The target is thioredoxin from Flavobacteriaceae.

Target sequence: MTKFEALIQSDQFVLVDFFATWCGPCQMQAPVLEEVKATLKDEITIIKIDVDKNQALTAQYSTQYNMRGVPTLMLFRQGKLLWKQSGYTDKQTLLYQFDQFKNKY

Starting nanobody, numbered sequentially along the chain: EVQLVESGGGLVQPGRSLTLSCAASGFSLSEGLAGWYRQAPGKQRELVAAIDRRGTYYADSVKGRFTISRDNAKNSIYLQMNSLRPEDTALYYCARLLLNRGGRFEEYWGQGTQVTVSS

Folding the sequences together gives this model.
């Protein structure tokens, strides 16, 4: 079991950012995720997946969760996809969505 | 016209081997990720083996038994399946996934070739 797989299966809330280094909206997303992590601290684990360096993993998640492109954010806990968002997502939206799923288990 | 055509499926006994072939036309299999997926009845389609510019990938369930290869001159990929088991029974698909410049995935799929492993 890889470290990534272990985190996805864990009892932690894991936010995964599928991105490409050349992708403009992905570049805009990065500082937003830093702010989200600073706000939520230990409540969330954020993992960034460079799709160009992780094509097989990306293909698996694209097939399983219908990922259409980058950036795509996915929130996991205990191996379950709780939320998925395609495209740039601002801080306020991310914090709102996380609060909704944190309270609903 | 874009097309992926699989071949080489069939009915075989456990422990035997098969080689699947996939030929592409209208685009290059050397770009992006080219791979073999399978879907058994009532299950989700899963990535079995793939090849891209960085190397190869195998699902844990087939590692050590299956080998993917690519022939760029023939614009084809192959799956050598050794030591076949009944749980390998599935419809096997060839596919190519490419992230385009607009940040969207382009997916091309074949129609599939049936592999049945049974006594």
């Amino acid at each position: 079991m890889t470290k990534f797989e272990a985190l996805i299966q864990s009892d932690q809330f894991v936010l995964v950012d599928f991105f490409a280094t050349w992708c403009g909206p992905c570049q805009m997303q990065a500082p937003v995720l830093e702010e989200v992590k600073a706000t939520l601290k230990d409540e969330i684990t954020i993992i960034k997946i460079d799709v160009d360096k992780n094509q097989a993993l990306t293909a698996q998640y694209s097939t399983q969760y219908n990922m259409r492109g980058v950036p795509t954010l996915m929130l996991f806990r205990q191996g379950k996809l709780l939320w998925k968002q395609s495209g740039y997502t601002d801080k306020q939206t991310l914090l709102y969505q996380f609060d909704q799923f944190k309270n609903k288990y | 016209e874009v097309q992926l055509v699989e071949s080489g499926g069939g009915l075989v006994q456990p422990g035997r081997s098969l080689t699947l072939s996939c030929a592409a036309s209208g685009f290059s299999l050397s770009e992006g990720l080219a791979g073999w997926y399978r879907q058994a009845p009532g299950k989700q389609r899963e990535l079995v083996a793939a090849i891209d510019r960085r190397g190869t990938y195998y699902a844990d369930s087939v590692k050590g038994r299956f080998t993917i290869s690519r022939d760029n001159a023939k614009n084809s990929i192959y799956l050598q399946m050794n030591s076949l088991r009944p749980e390998d029974t599935a419809l096997y698909y060839c596919a190519r996934l490419l992230l385009n410049r607009g940040g969207r995935f382009e997916e091309y799929w074949g129609q599939g070739t049936q592999v049945t492993v049974s006594s």

All structures and binding effects here were computed rather than measured, and may be mistaken.

## Variant 1: D52N+R54E

In the binder's CDR2, Asp52 rested against target Gln55, and Arg54 against target Lys53. With D52N+R54E, predicted binding improved over the starting design, and this variant became the parent.

Asn52 formed a hydrogen bond to target Gln55, Glu54 found no steady partner, and binder Leu33 lost contact with target Ala56. Either the new bond or the removal of a positive charge beside the lysine may have helped, but the mutations were not tested separately.

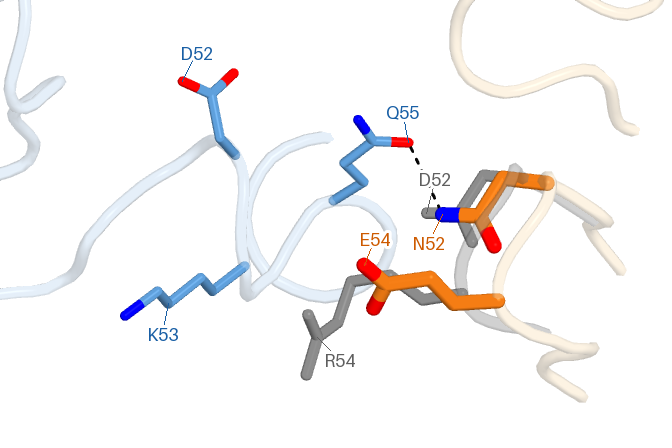
D52N+R54E near target Asp52, Lys53 and Gln55, with old side chains in gray, new ones in orange and target residues in blue. Only one of the repeated predictions is pictured each time, with dashes for its possible hydrogen bonds; the discussion ignores those that don't recur across predictions.

## Variant 2: L33W

Leu33 in CDR1 lay against target Gln55. What L33W produced was far weaker predicted binding, and the parent was kept.

The variant could not be placed reliably on the target. Tryptophan's double ring may have been too bulky for the space that leucine filled.

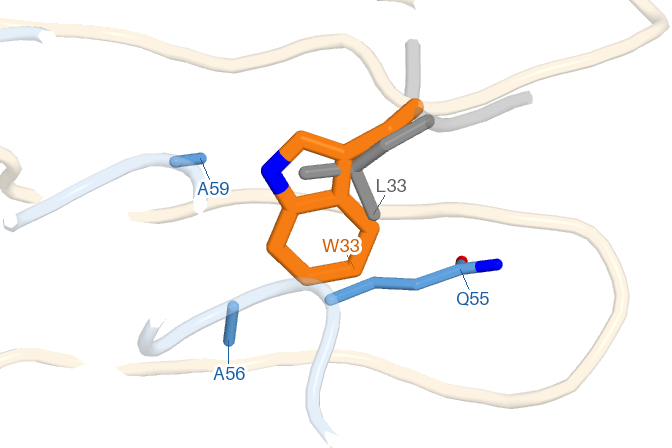
L33W beside target Gln55, Ala56 and Ala59.

## Variant 3: R104G

Arg104 in CDR3 sat near another positive charge, target Arg68. R104G was flagged as a predicted loss of affinity and was dropped.

Gly104 only grazed target Arg68 and Gly69, while binder Phe105 added contacts with target Ser62 and Val70. These contacts did not explain the loss. Glycine may have loosened the loop enough to outweigh any relief from repulsion.

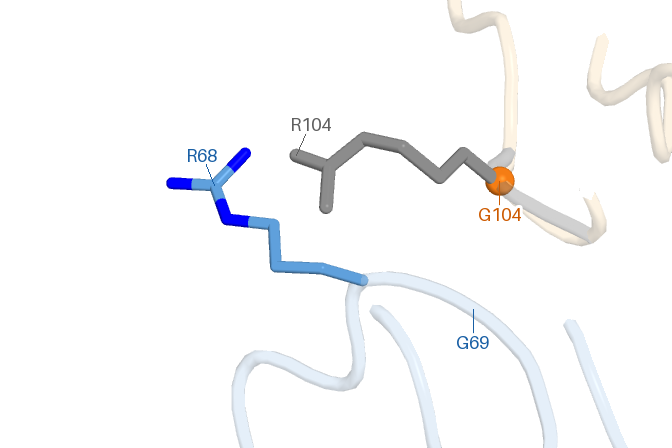
R104G beside target Arg68 and Gly69.

## Variant 4: G32Q

Gly32 in CDR1 just brushed target Gln55. Predicted affinity for the G32Q variant fell far below the parent's.

No dependable binding arrangement emerged. Glycine fits tight spaces and adopts unusual backbone angles, and the loop may have needed either property.

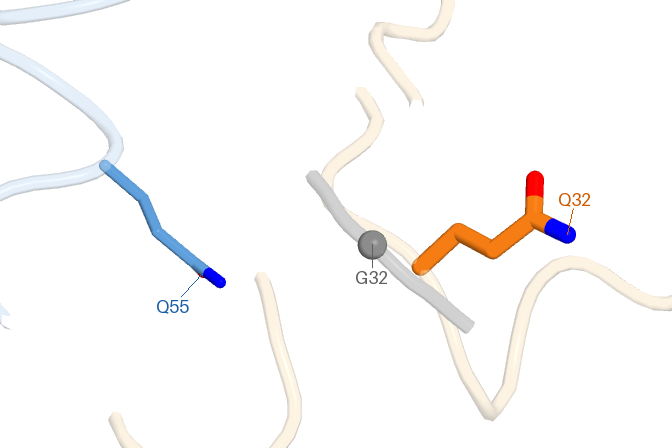
G32Q beside target Gln55.

## Variant 5: L29F+E31T

Neither Leu29 nor Glu31 in CDR1 touched the target consistently. The L29F+E31T form was predicted to grip less tightly than the parent.

The new residues also lacked steady contacts, though binder Tyr37 picked up one with target Thr63. The contacts left the decline unexplained, and a change in loop shape was one possibility.

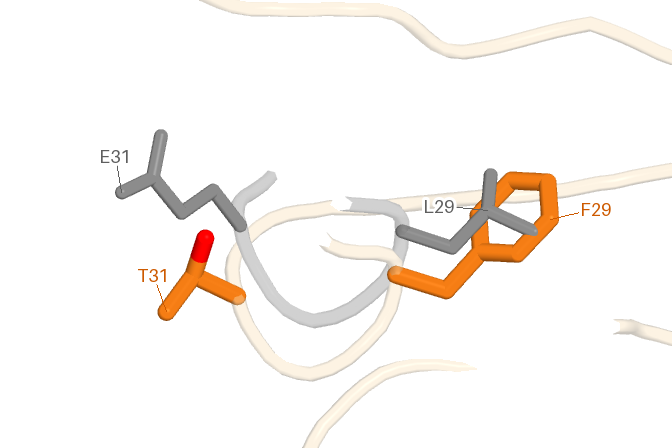
L29F+E31T, with no target residue near enough to draw.

## Variant 6: L99Y+G103S

In CDR3, Leu99 nestled against target Trp22 and Val70, while Gly103 shared a backbone hydrogen bond with that valine. With L99Y+G103S, modelled binding deteriorated sharply versus the parent.

The complex was too uncertain to assign contacts. Tyrosine may have crowded the hydrophobic patch, or serine may have disturbed the backbone pairing.

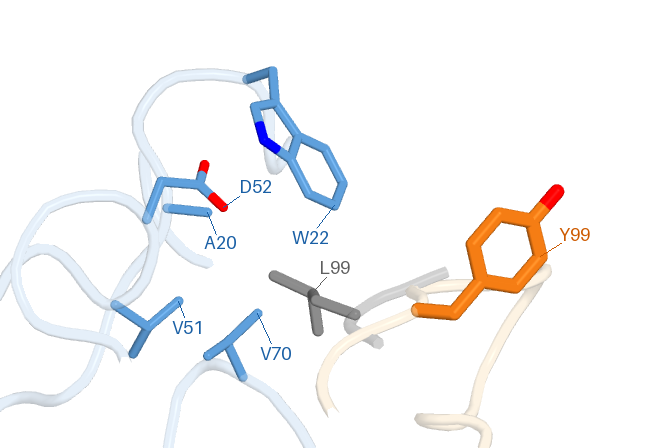
L99Y, with the variant overlaid on the parent's pose, near target Trp22, Val51 and Val70.

## Variant 7: L99Y+F105T

L99Y+F105T changed binder Leu99, next to target Trp22 and Val70, together with Phe105. This CDR3 phenylalanine lay across target Thr58, Met67, Arg68 and Gly69, its backbone hydrogen-bonded to that of Arg68. What the pair produced was much weaker computed binding than the parent's.

No convincing pose was found. Small, polar threonine probably could not replace the ring's broad packing, although L99Y, shared with the previous variant, could also have been responsible.

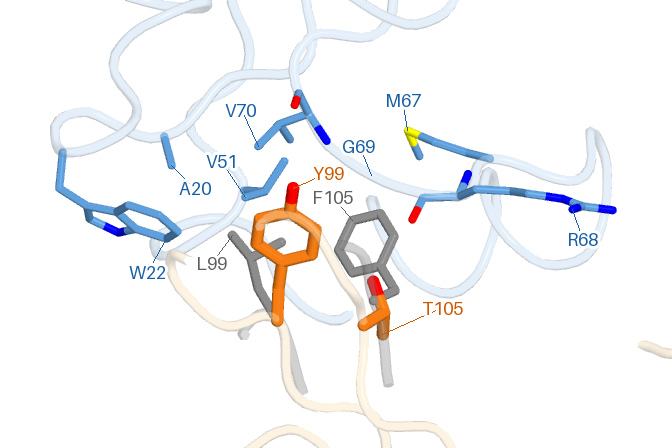
L99Y+F105T overlaid on the parent's pose, near target Trp22, Val51 and Met67 through Val70.

## Variant 8: L33Q

L33Q put a polar amide where binder Leu33 met target Gln55. The prediction flagged a large affinity loss relative to the parent.

The binder's placement became uncertain. Since both bulky tryptophan and polar glutamine fared badly, this position probably depended on leucine's shape as well as its nonpolar surface.

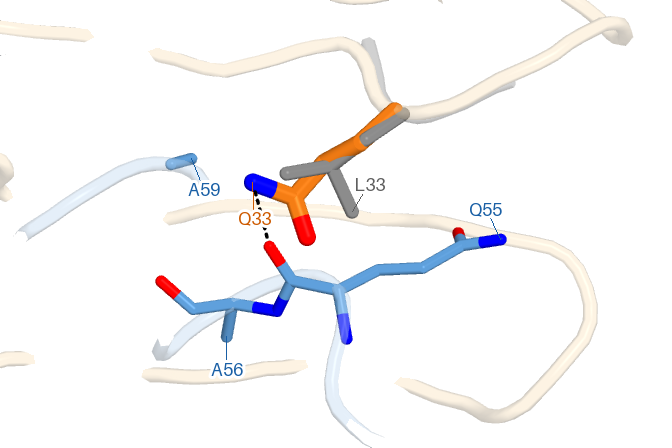
L33Q beside target Gln55, Ala56 and Ala59.

## Variant 9: Y57V

Tyr57 in CDR2 leaned on target Ala56 and hydrogen-bonded to target Gln60. Predicted affinity for the Y57V variant dropped steeply, so the parent stayed.

There was no trustworthy pose to inspect. Valine is shorter and has no hydroxyl, so it likely gave up both the packing and the bond.

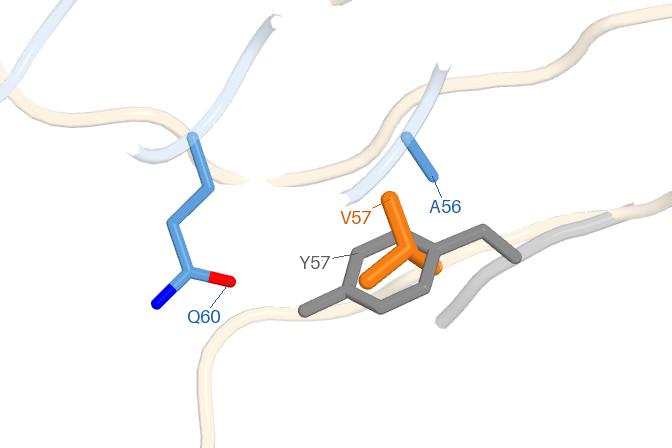
Y57V beside target Ala56 and Gln60.

## Variant 10: E107N

Glu107 in CDR3 made a hydrogen bond to target Ser62. The E107N form was predicted to grip more tightly and became the parent, retaining D52N+R54E.

Asn107 only skimmed the serine, but framework Tyr37 and Arg45 regained contacts with target Thr63 seen in the starting design. A shorter, neutral side chain may have let the framework settle closer, or cost less to remove from water. A hydrogen bond is not always worth keeping.

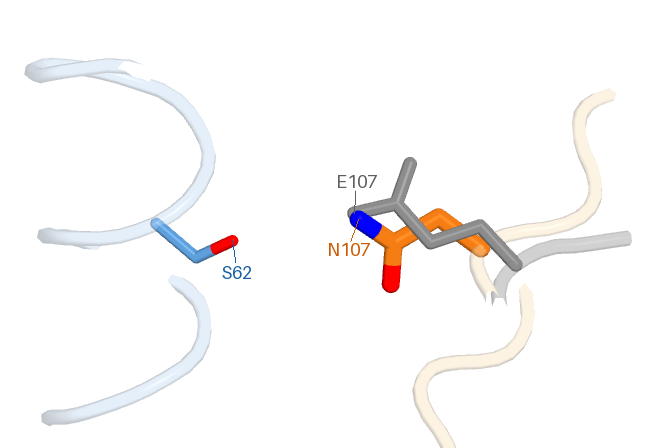
E107N beside target Ser62.

## Variant 11: G32Y+R101S

Gly32 in CDR1 and Arg101 in CDR3 made only glancing contacts, with target Gln55 and Trp22 respectively. With G32Y+R101S, predicted binding deteriorated greatly versus the new parent.

No reliable complex emerged. The result echoed G32Q, suggesting little room at position 32, though R101S may have contributed.

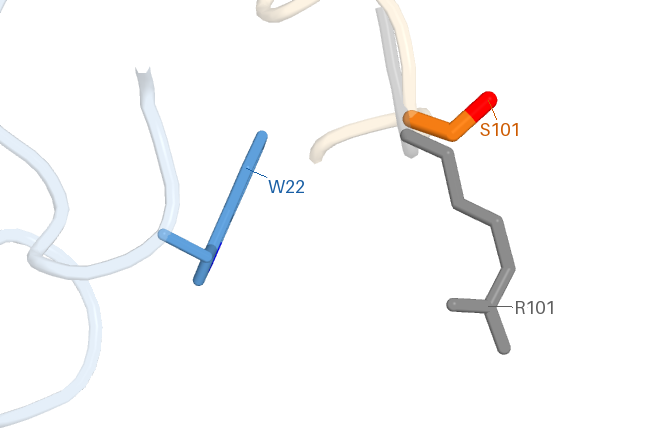
R101S beside target Trp22.

## Variant 12: N52D+G103L

Binder Asn52 hydrogen-bonded to target Gln55, and binder Gly103 paired with the backbone of target Val70. What N52D+G103L produced was far weaker modelled binding than the parent's.

The new contacts could not be established. Asp52 had been compatible with the starting pose, so suspicion fell on a side chain at position 103 distorting the loop, but that mutation was not isolated.

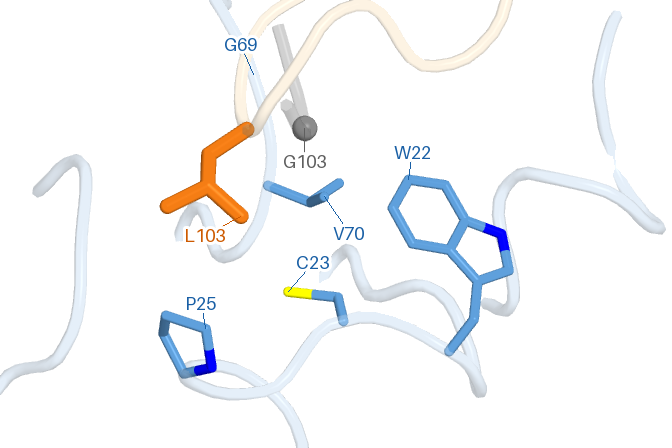
G103L, with the variant overlaid on the parent's pose, near target Trp22, Gly69 and Val70.

## Variant 13: L33F+L97V

Leu33 in CDR1 touched target Gln55, and Leu97 in CDR3 sat against the helix at target Thr58 and Ala59. L33F+L97V was flagged for a large predicted affinity loss and was discarded.

Its position on the target was unresolved. Phenylalanine may have crowded position 33, valine may have fallen short of the helix, or both.

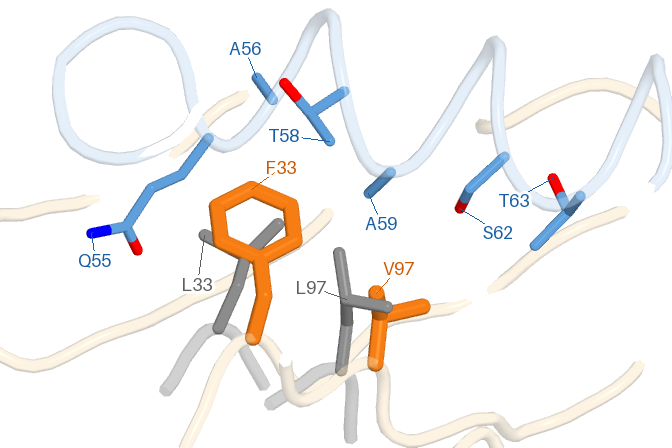
L33F+L97V near target Gln55, Ala56, Thr58 and Ala59.

## Variant 14: L97F

L97F placed an aromatic ring where binder Leu97 met target Thr58 and Ala59. Predicted affinity went up markedly, and this variant became the parent.

Phe97 kept those contacts. Binder Leu99 now reached target Val51 and binder Phe105 added target Ser62 and Val70, while framework Arg45 left target Thr63. The larger side chain probably filled space against the helix and helped seat the neighboring hydrophobic residues of CDR3.

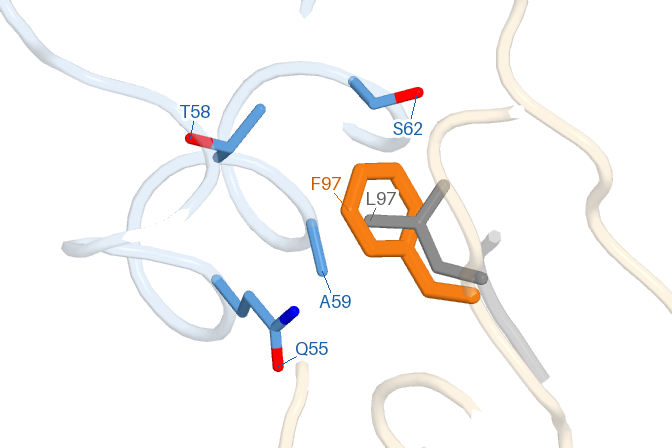
L97F beside target Gln55, Thr58, Ala59 and Ser62.

## Variant 15: L99I

Binder Leu99 now lay among target Trp22, Val51 and Val70. The L99I form was predicted to grip about as tightly as the parent, which was retained.

Ile99 kept target Trp22 and Val51 but lost Val70. Similar size and hydrophobicity apparently mattered more than the exact branching.

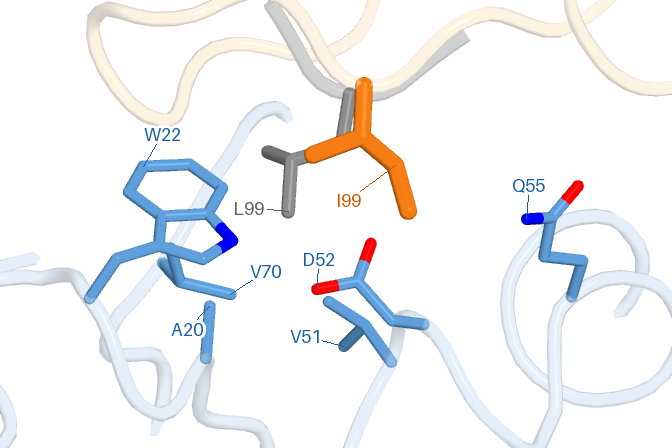
L99I near target Trp22, Val51 and Val70.

## Variant 16: F105H

Binder Phe105 contacted target Val51, Thr58, Ser62 and Met67 through Val70, and kept its backbone bond to Arg68. With F105H, computed binding deteriorated severely versus the parent.

The variant had no well-defined pose. Histidine is aromatic but smaller and more polar, suggesting that this site needed a broad nonpolar surface, which threonine also lacked.

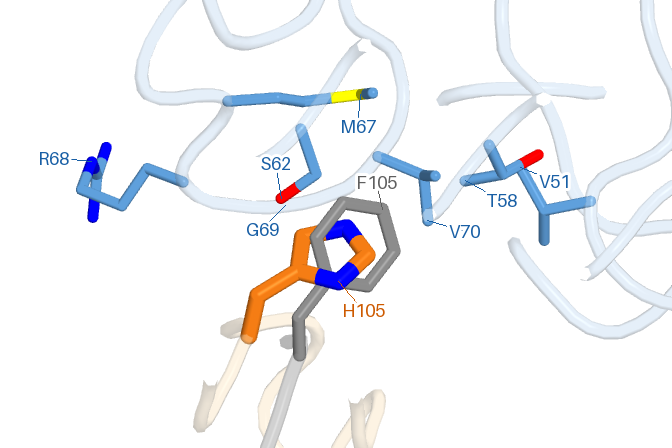
F105H among target Val51, Thr58, Ser62 and Met67 through Val70.

## Variant 17: L99K

L99K introduced a positive charge where binder Leu99 touched target Trp22, Val51 and Val70. What it produced was far weaker predicted binding, and the parent stood.

No credible arrangement was found. The likely cost was stripping water from a charged group to fit it into a hydrophobic patch.

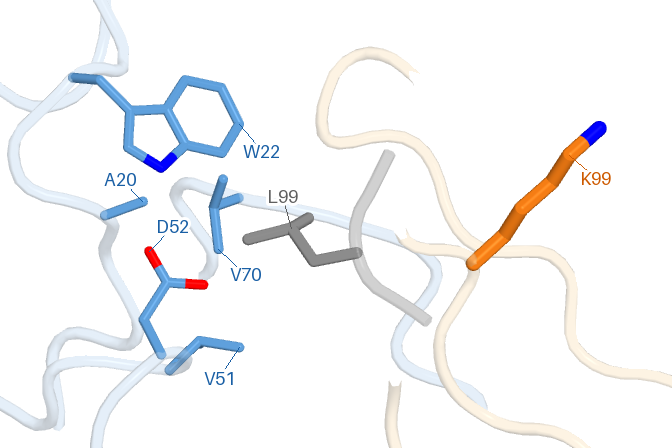
L99K overlaid on the parent's pose, near target Trp22, Val51 and Val70.

## The resulting design and its interface

The best design carried D52N+R54E+L97F+E107N and was predicted to bind far better than the starting nanobody, with a confidently modelled interface.

Final sequence: EVQLVESGGGLVQPGRSLTLSCAASGFSLSEGLAGWYRQAPGKQRELVAAINREGTYYADSVKGRFTISRDNAKNSIYLQMNSLRPEDTALYYCARFLLNRGGRFENYWGQGTQVTVSS

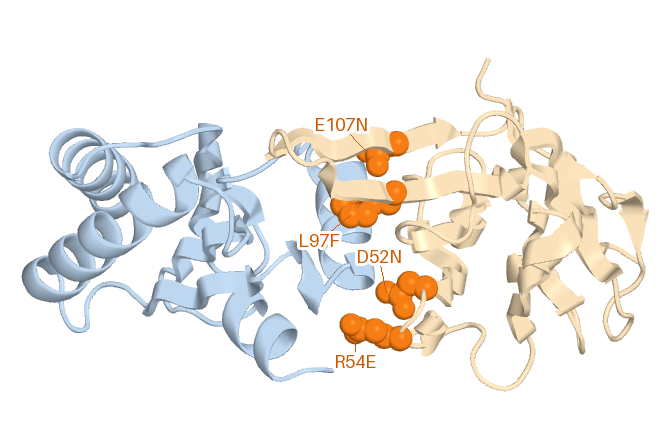
The whole final complex, with the target in pale blue, the binder in pale orange and side chains that differ from the start as orange spheres.

The predictions favored a hydrophobic cluster in CDR3. Phe97 suited the helix at target Thr58 and Ala59, leucine or isoleucine at 99 suited target Trp22 and Val51, and Phe105 bridged the helix and the target loop from Met67 to Val70. Binder Gly103 and Phe105 also held that loop through backbone hydrogen bonds.

Around target Gln55, Ala56 and Gln60, the favored binder kept Leu33 and Tyr57, with glycine at 32 and a hydrogen-bonding Asn52, whose benefit was seen only together with Glu54. Neutral asparagine was preferred to glutamate at 107. Framework Tyr37 and Leu47 added packing but were never varied.

The predictions argued against tryptophan or glutamine at binder position 33, a short side chain at 57, a positive charge at 99, a smaller polar residue at 105 and glycine at 104. They also favored leaving Gly32 and Gly103 alone, although the evidence for Gly103 came only from paired mutations.